# Reshaping a nanobody interface against an Actinomycetes HIT family protein

The target is a HIT family protein from Actinomycetes.

Target sequence: MSGRTPVTVVAETDAVLAFEHTHPSHPVHIVVMPKQHTPSLVDLGEGGDALLLKVLTVARDVAARVQEEHGAARVTANLGSYQESEHLHIHVTYGHQLESA

Starting nanobody, numbered sequentially along the chain: QVQLQESGGGLVQPGGSLRLSCAASGDFSTISKVGWYRQAPGHQRELVAVKASRLFTRYTESVKGRFTISRDNARKMVYLQMNSLKPEDTAVYYCNAVLVLVDPYGVYTYKYWGQGTQVTVSS

Computed backbone of the complex, before any changes:
């Protein structure tokens, strides 16, 4: 399996990773995700609500840092056709949406 | 893989300054975060500064406002500027680099350490 991608880490616990998005849609774009595979916000898999709480706790801390530095932050979870990955991503963003090429 | 080598330590008087350098060899561009740790005799190694991105830098409370971590990817360098040095800053300082990889199923972490450089603030 060779799909492993290096990332710039923002925060990490035993169960959760926060990192800078590799193809950011905003000038500040942080992804927070569980380390255990979790299909989506509405399909939590074996980790259940306990894992989701751990993810949201880290996302809250990341969002607080973004708000402190920039004055605002948006926290988003995508579902259905908006979800680009088969693994839960919580996005923490700031700034104007970047133009894609 | 990455190899790290610190330099710039030495003996300095209280109130003085030093700049520590950490030269990296190997694939530095993919390193996820860099940091400086220190260890004084009789103490465990403790975090001094960590830089994961330009937006997220953290310092231990005792060095805030006095120390600055920076990273130069083009020259493969990590720096620690230490100002207003105090006797309690006396320690061996270690450069740290962390590579984090992700895939749909897991997170994989690799840590790299330098051999350390001694900083002694005259006491």
């Amino acid at each position: 399996m060779s799909g492993r991608t290096p990332v710039t880490v923002v925060a990490e616990t035993d169960a959760v990773l926060a990192f800078e998005h590799t193809h950011p849609s905003h000038p500040v774009h942080i992804v927070v995700m569980p380390k255990q595979h979790t299909p989506s916000l509405v399909d939590l898999g074996e980790g259940g609500d306990a894992l989701l709480l751990k993810v949201l706790t880290v996302a809250r801390d990341v969002a607080a840092r973004v708000q402190e530095e920039h004055g605002a932050a948006r926290v988003t979870a995508n579902l259905g056709s908006y979800q680009e990955s088969e693994h839960l991503h919580i996005h923490v963003t700031y700034g104007h949406q970047l133009e894609s090429a | 893989q990455v190899q790290l080598q610190e330099s710039g330590g030495g003996l300095v008087q209280p109130g003085g300054s030093l700049r520590l350098s950490c030269a990296a060899s190997g694939d530095f561009s993919t390193i996820s975060k860099v940091g400086w740790y220190r260890q004084a005799p009789g103490h465990q190694r403790e975090l001094v500064a960590v830089k994961a991105s330009r937006l997220f830098t953290r310092y231990t409370e005792s060095v805030k406002g006095r120390f600055t971590i920076s990273r130069d990817n083009a020259r493969k360098m990590v720096y620690l500027q230490m100002n207003s040095l105090k006797p309690e800053d006396t320690a061996v300082y270690y450069c740290n680099a962390v590579l984090v990889l992700v895939d749909p199923y897991g997170v994989y972490t690799y840590k790299y350490w330098g051999q350390g450089t001694q900083v002694t603030v005259s006491s």

Every structure here is a prediction, and every binding outcome is inferred from those structures without any measurement.

## The CDR loops and the target's N-terminal region

The first mutant, Y108K in CDR3, is predicted to bind more weakly than the starting design. The binder's Y108 rests against target R4, whereas the lysine version cannot be placed reliably. An aromatic ring is a good partner for an arginine, so a plausible explanation is that the substitution trades a favorable contact for two neighboring positive charges. The tyrosine stays.

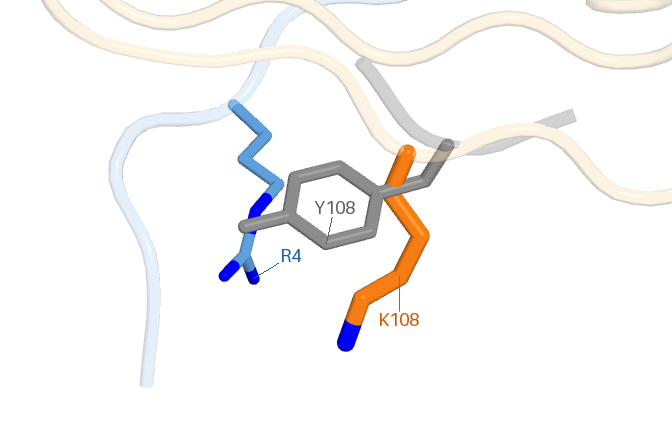
Y108K beside target R4, with the old side chain in gray, the new one in orange and the target in blue. In every panel, a dashed line is a polar contact in that particular model; a bond that most other predictions lack is treated as absent in the text.

With S32Q+L55H, the modelled interface deteriorates, and neither substitution is kept. In CDR1, S32 lies against target T8 and V9, hydrogen bonds to the backbone of V7 and pairs its own backbone with that of V9. In CDR2, L55 touches target V28. Glutamine may be too long for such a close fit, or histidine may suit the valine poorly, but the mutant's pose is uncertain and the two effects cannot be separated.

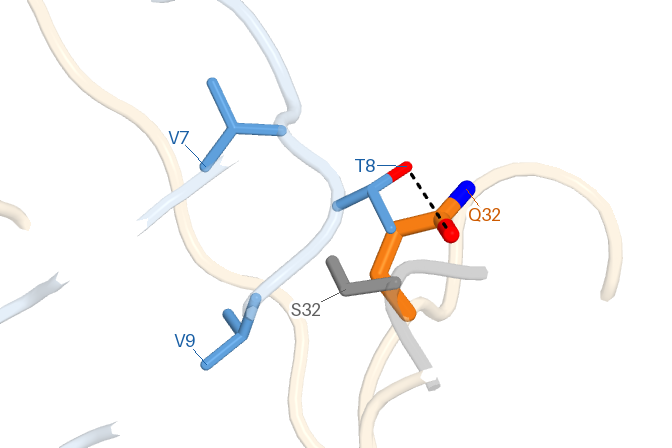
The S32Q substitution with target V7, T8 and V9.

K33R+R58I is predicted to be neutral. The binder's K33 leans on target V9, while arginine at that position forms a salt bridge with target E12. Replacing the binder's R58 removes a positive charge close to target R65, although the isoleucine finds no lasting partner. Elsewhere, binder Y110 gains a hydrogen bond to target R4, and binder V102 loses contact with target M33. The charges look better matched, yet the pair brings no net benefit and is dropped.

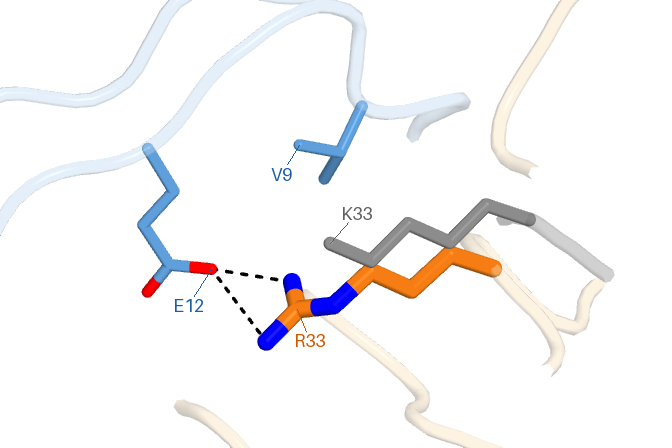
K33R shown with target V9 and E12.

The CDR2 mutant F56N is predicted to bind worse than the starting design. F56 sits against target V10, I30 and R65, where two branched hydrophobic side chains and the long stem of an arginine offer a good surface for a ring. Asparagine is smaller and polar, and probably cannot cover that surface, though its own position is unresolved. Phenylalanine is retained.

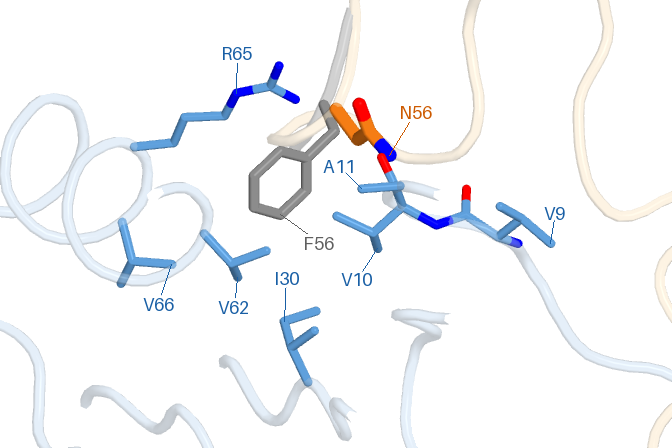
F56N laid onto the earlier design's pose, among target residues including V10, I30 and R65.

For D103T in CDR3, predicted binding is about the same. D103 lies against target R4 and forms a salt bridge with it, which uncharged threonine cannot do. That suggests the bridge is dispensable, as ion pairs exposed to water often are. There is no dependable pose to show whether anything compensates, and the design keeps D103.

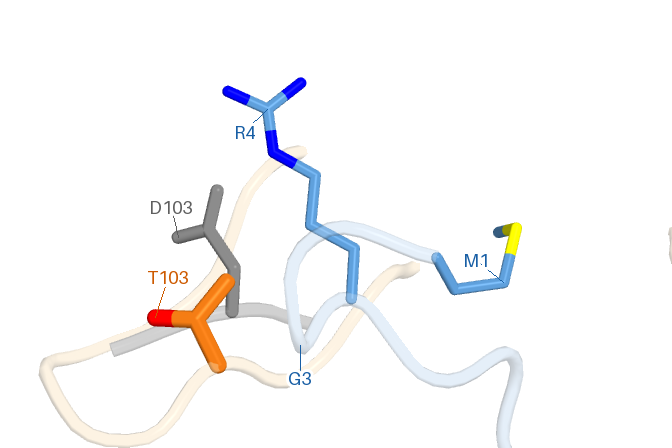
D103T near target M1, G3 and R4.

Y108W is predicted to bind neither better nor worse, so it is not adopted. Whether tryptophan preserves the tyrosine's contact with target R4 is unclear, because its placement is uncertain. Taken together with Y108K, the result suggests that this binder position accepts another aromatic ring more readily than a positive charge.

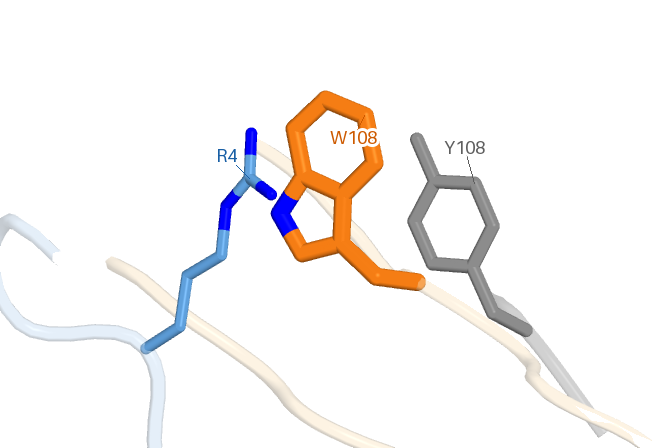
Y108W next to target R4.

The double mutant L55I+Y108R is predicted to be deleterious, leaving the starting sequence as the best design so far. It alters the binder residues that touch target V28 and R4, respectively, and yields no trustworthy arrangement of the complex. Repulsion between the new arginine and target R4 would agree with the lysine result. However, isoleucine branches closer to the backbone than leucine does and could carry a cost of its own.

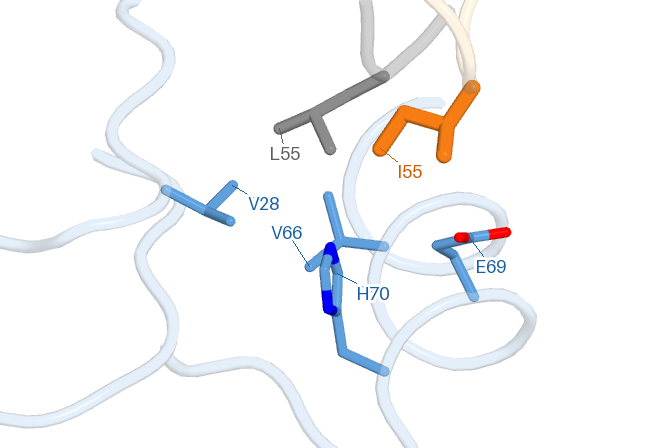
The L55I substitution with target V28, V66, E69 and H70.

## CDR2 and the target helix

L55W is predicted to bind much more tightly and becomes the best design so far. Where leucine touches only target V28, tryptophan reaches V10 and I30 on the target's strands and R65, V66 and E69 on its helix. It also hydrogen bonds to E69 and makes a backbone hydrogen bond with R65, while the neighboring binder R54 gains a salt bridge to E69.

The indole seems well matched to this site. Its broad face can cover nonpolar surface between strand and helix, and its NH offers a donor for the glutamate at the edge.

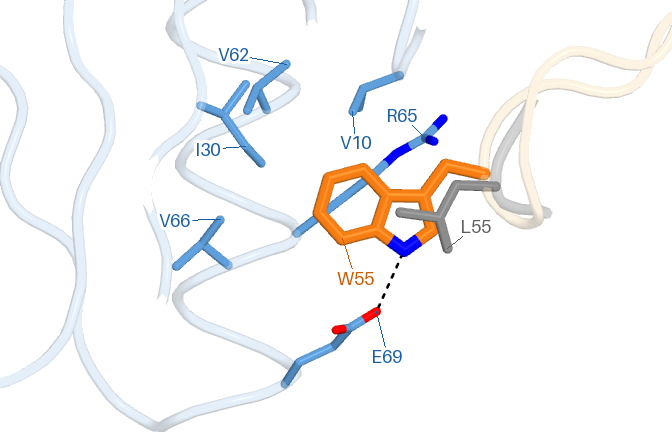
L55W, with the old binder laid onto the new pose, among target V10, I30, V62, R65, V66 and E69.

## The flanks of CDR3

On the W55 background, L99F leaves the modelled interface about as good as before. The binder's L99 touches target P6, while phenylalanine makes no consistent contact with the target. Since the contact disappears at no evident cost, it probably contributes little. L99 remains in place.

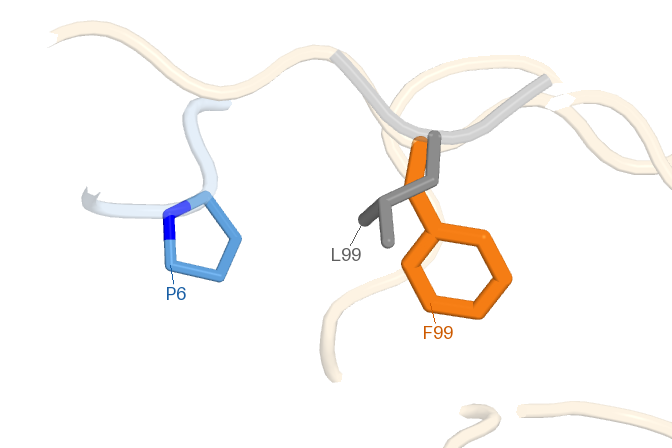
L99F alongside target P6.

Y110L is also predicted to be neutral and is not carried forward. The binder's Y110 only grazes target R4, and leucine has no stable partner there. This position appears to lie at the fringe of the interface, where neither the ring nor the hydroxyl has much to do.

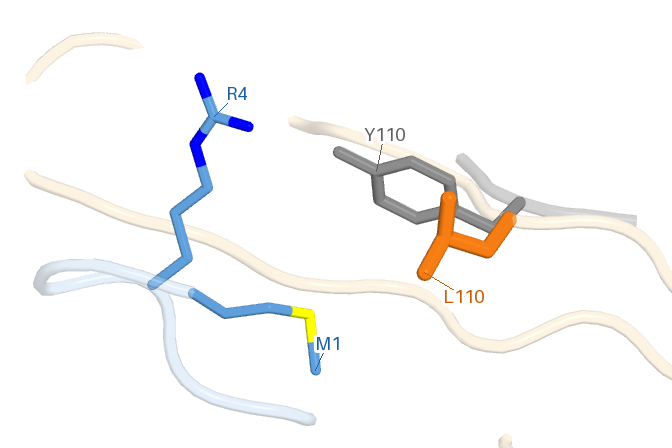
Y110L with target M1 and R4.

## Along the target's strands and helix

With W55G, the modelled interface deteriorates sharply. Glycine has no side chain to fill the space among target V10, I30, R65 and V66 or to hydrogen bond with E69, and the mutant has no well-defined pose. Extra flexibility in CDR2 may add to the damage, but the simplest reading is that the indole is an anchor. W55 stays.

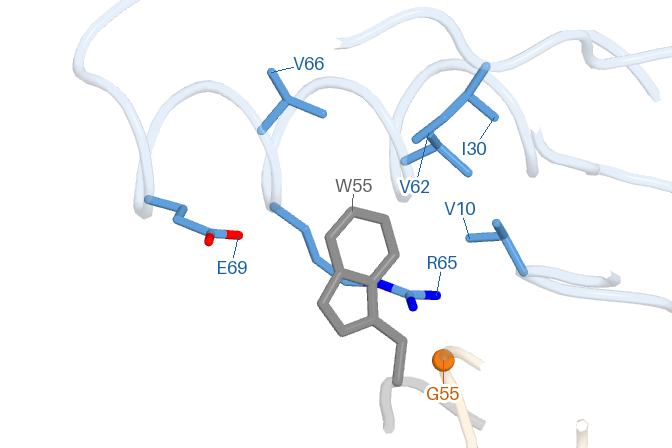
W55G surrounded by target V10, I30, V62, R65, V66 and E69.

A52Y in CDR2 is predicted to be strongly beneficial and joins L55W in the best design so far. Alanine reaches only target V9, whereas tyrosine lies along V9, V10, A11 and E12. Binder S53 gains a backbone-to-backbone hydrogen bond with target V9, and binder S32 recovers the one it has in the starting design. The binder's R54 switches its salt bridge from target E69 to E20, while its T30 and L99 lose contact with target P6.

The ring probably helps both by covering more of the target and by seating CDR1 and CDR2 where their backbones can pair with it.

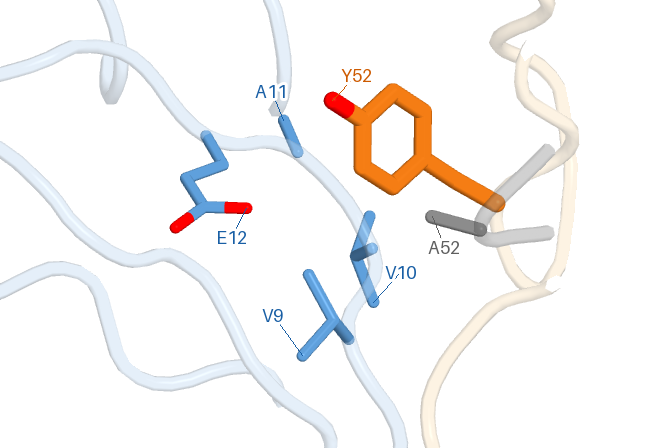
A52Y along target V9, V10, A11 and E12.

The CDR3 mutant V100I is predicted to bind far worse and is discarded. Locally, little changes: isoleucine keeps valine's backbone pairing with target V7 and its contacts with V7 and V9, and adds target L17. Farther away, binder S32 and S53 both lose their backbone pairing with target V9, and binder Y52 loses target V10. New contacts between binder S53 and target V10, and a salt bridge from binder R54 to target E69, do not make up for this.

One extra methyl group may be enough to nudge the neighboring loops out of alignment, so even a conservative substitution needs checking across the whole interface.

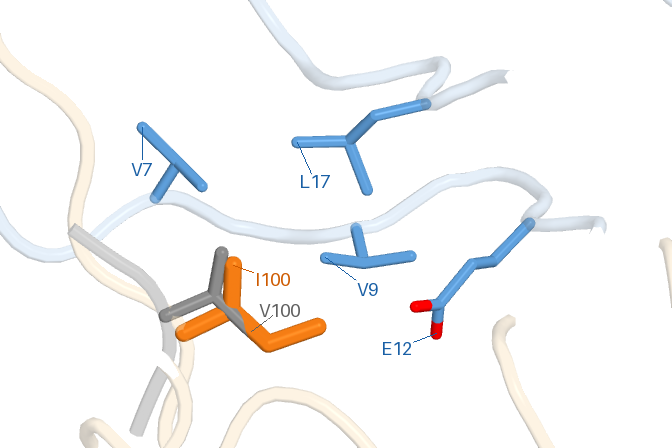
V100I with target V7, V9, E12 and L17.

T30I in CDR1 makes no appreciable difference to predicted binding. Threonine and isoleucine both merely brush target P6, so the added hydrophobicity seems to have little to act on. Over in CDR3, Y105 loses its contact with target H37 and its hydrogen bond to target E86 without an apparent penalty. The design keeps T30.

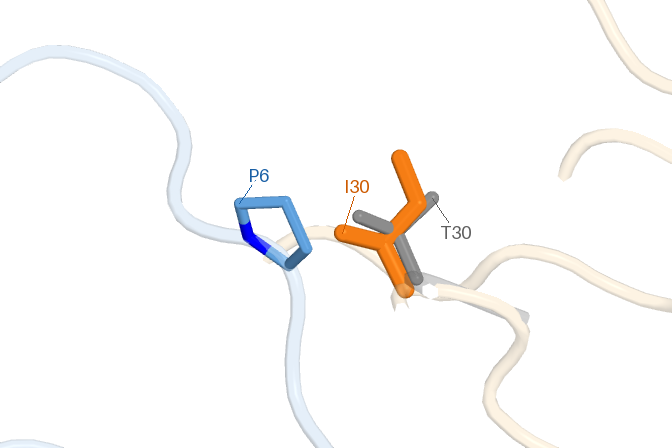
T30I near target P6.

R54L is predicted to bind much more weakly. In the best design so far, the binder's R54 lies against target I30 and E20 and forms a salt bridge with the latter. Leucine could in principle supply nonpolar contact but cannot pair with the carboxylate. Loss of that pairing is a likely cause, although the mutant cannot be positioned well enough to confirm it. Arginine is retained.

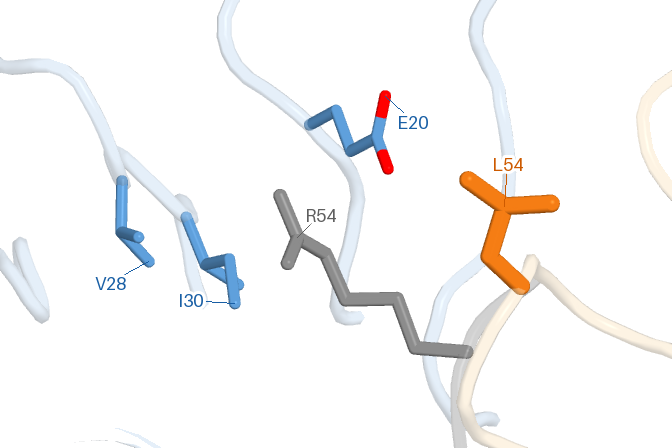
R54L with target E20, V28 and I30.

The reversion W55L is predicted to be highly deleterious, so tryptophan stays. Leucine gives up the contacts with target V10, I30, R65 and V66, and only skims E69. Binder S32 and S53 also lose their backbone pairing with target V9, and binder Y52 slips off target A11. Contacts return between binder T30 and target P6, and between binder V100 and target L17, but they do not compensate. Y52 apparently cannot replace the anchor at position 55, which may also help hold the backbone pairing in place.

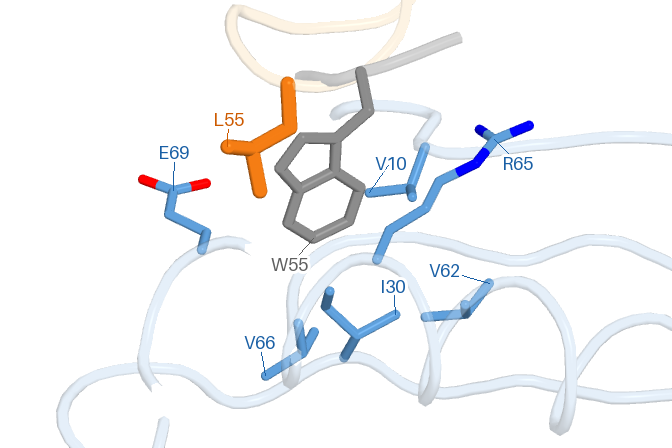
W55L among target V10, I30, V62, R65, V66 and E69.

With R54E, the nanobody is predicted to bind far worse, and the substitution is rejected. It removes the salt bridge to target E20 and would put a second negative charge nearby, though the actual pose is uncertain. Because uncharged leucine also fares badly, repulsion need not be the whole explanation. Both results point to a need for arginine's positive charge, perhaps together with its reach across target I30.

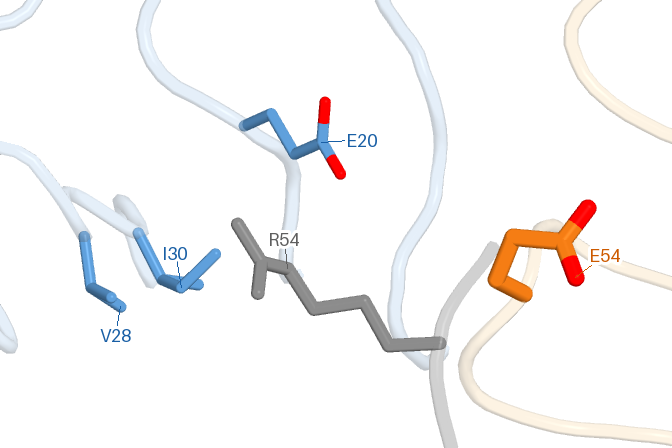
R54E with target E20, V28 and I30.

## CDR3 and the CDR2 backbone

Y105F is predicted to be neutral and is not kept. The binder's Y105 rests on target H37 and hydrogen bonds to target E86. Phenylalanine lacks the hydroxyl, loses that bond and makes only glancing contact with H37. This agrees with T30I, where the same interactions disappear harmlessly, and suggests that they are peripheral.

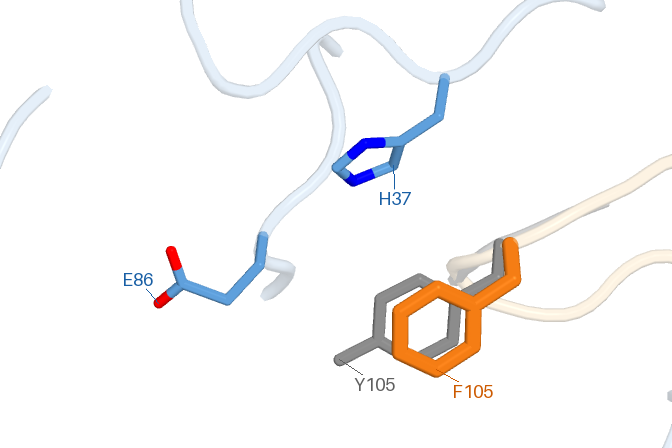
Y105F beside target H37 and E86.

With S53A+L101W, the modelled interface improves, and both substitutions are kept. In CDR2, alanine gives up serine's hydrogen bonds to target E20 and the V9 backbone, but retains the backbone-to-backbone bond with V9 and adds contact with target V10. In CDR3, tryptophan covers target R4, T5 and P6 as leucine does, and adds a hydrogen bond to the R4 backbone.

Elsewhere, binder Y52 gains a hydrogen bond to target E12, and binder L99 touches target P6 again. The binder loses the backbone bond from V102 to target T5, the hydrogen bond from Y105 to target E86 and the contact of Y108 with target R4. A snugger nonpolar fit at 53 or the new hydrogen bond at 101 could explain the gain, but neither substitution is tested alone.

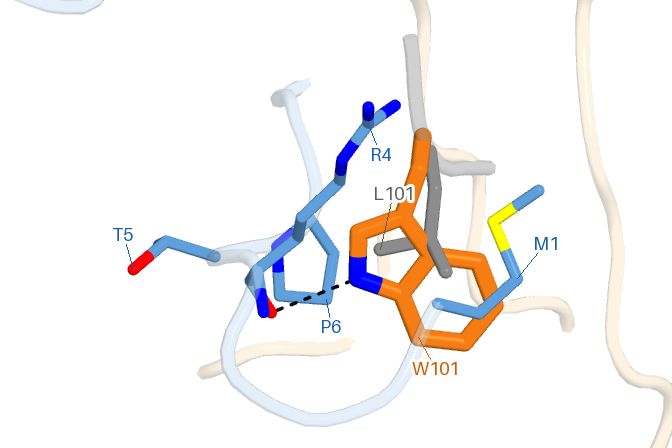
The L101W substitution with target M1, R4, T5 and P6.

## The whole interface

The best design overall is A52Y+S53A+L55W+L101W. It is predicted to bind much more tightly than the starting nanobody, and its interface is modelled with confidence.

Final sequence: QVQLQESGGGLVQPGGSLRLSCAASGDFSTISKVGWYRQAPGHQRELVAVKYARWFTRYTESVKGRFTISRDNARKMVYLQMNSLKPEDTAVYYCNAVLVWVDPYGVYTYKYWGQGTQVTVSS

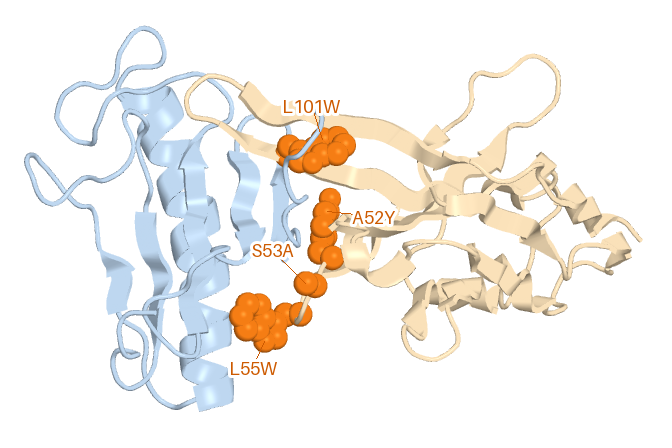
The final complex, with the target in pale blue, the binder in pale orange and the side chains that differ from the start as orange spheres.

Above all, the predictions favor an aromatic CDR2 that covers the target's strands and the adjacent helix. Binder position 55 does best with tryptophan, which spans target V10, I30, R65 and V66 and hydrogen bonds to E69. Tyrosine at 52 follows the target from V9 to E12, phenylalanine at 56 covers target V10, A11, D61 and R65, and arginine at 54 pairs with target E20.

They also favor backbone pairing of binder positions 32 and 53 with target V9, and of binder V100 with target V7, with compact side chains at all three. Alanine at 53 is favored in combination with tryptophan at 101, which lies over target R4 to P6.

The substitutions to avoid, according to the models, are those that shrink binder position 55, remove the positive charge at 54, put a small polar residue at 56, enlarge V100 or place a positive charge at 108 near target R4. Those tried at binder positions 30, 99, 103, 105 and 110, and at 33 and 58 together, make little predicted difference, even when they add or remove a salt bridge or hydrogen bond.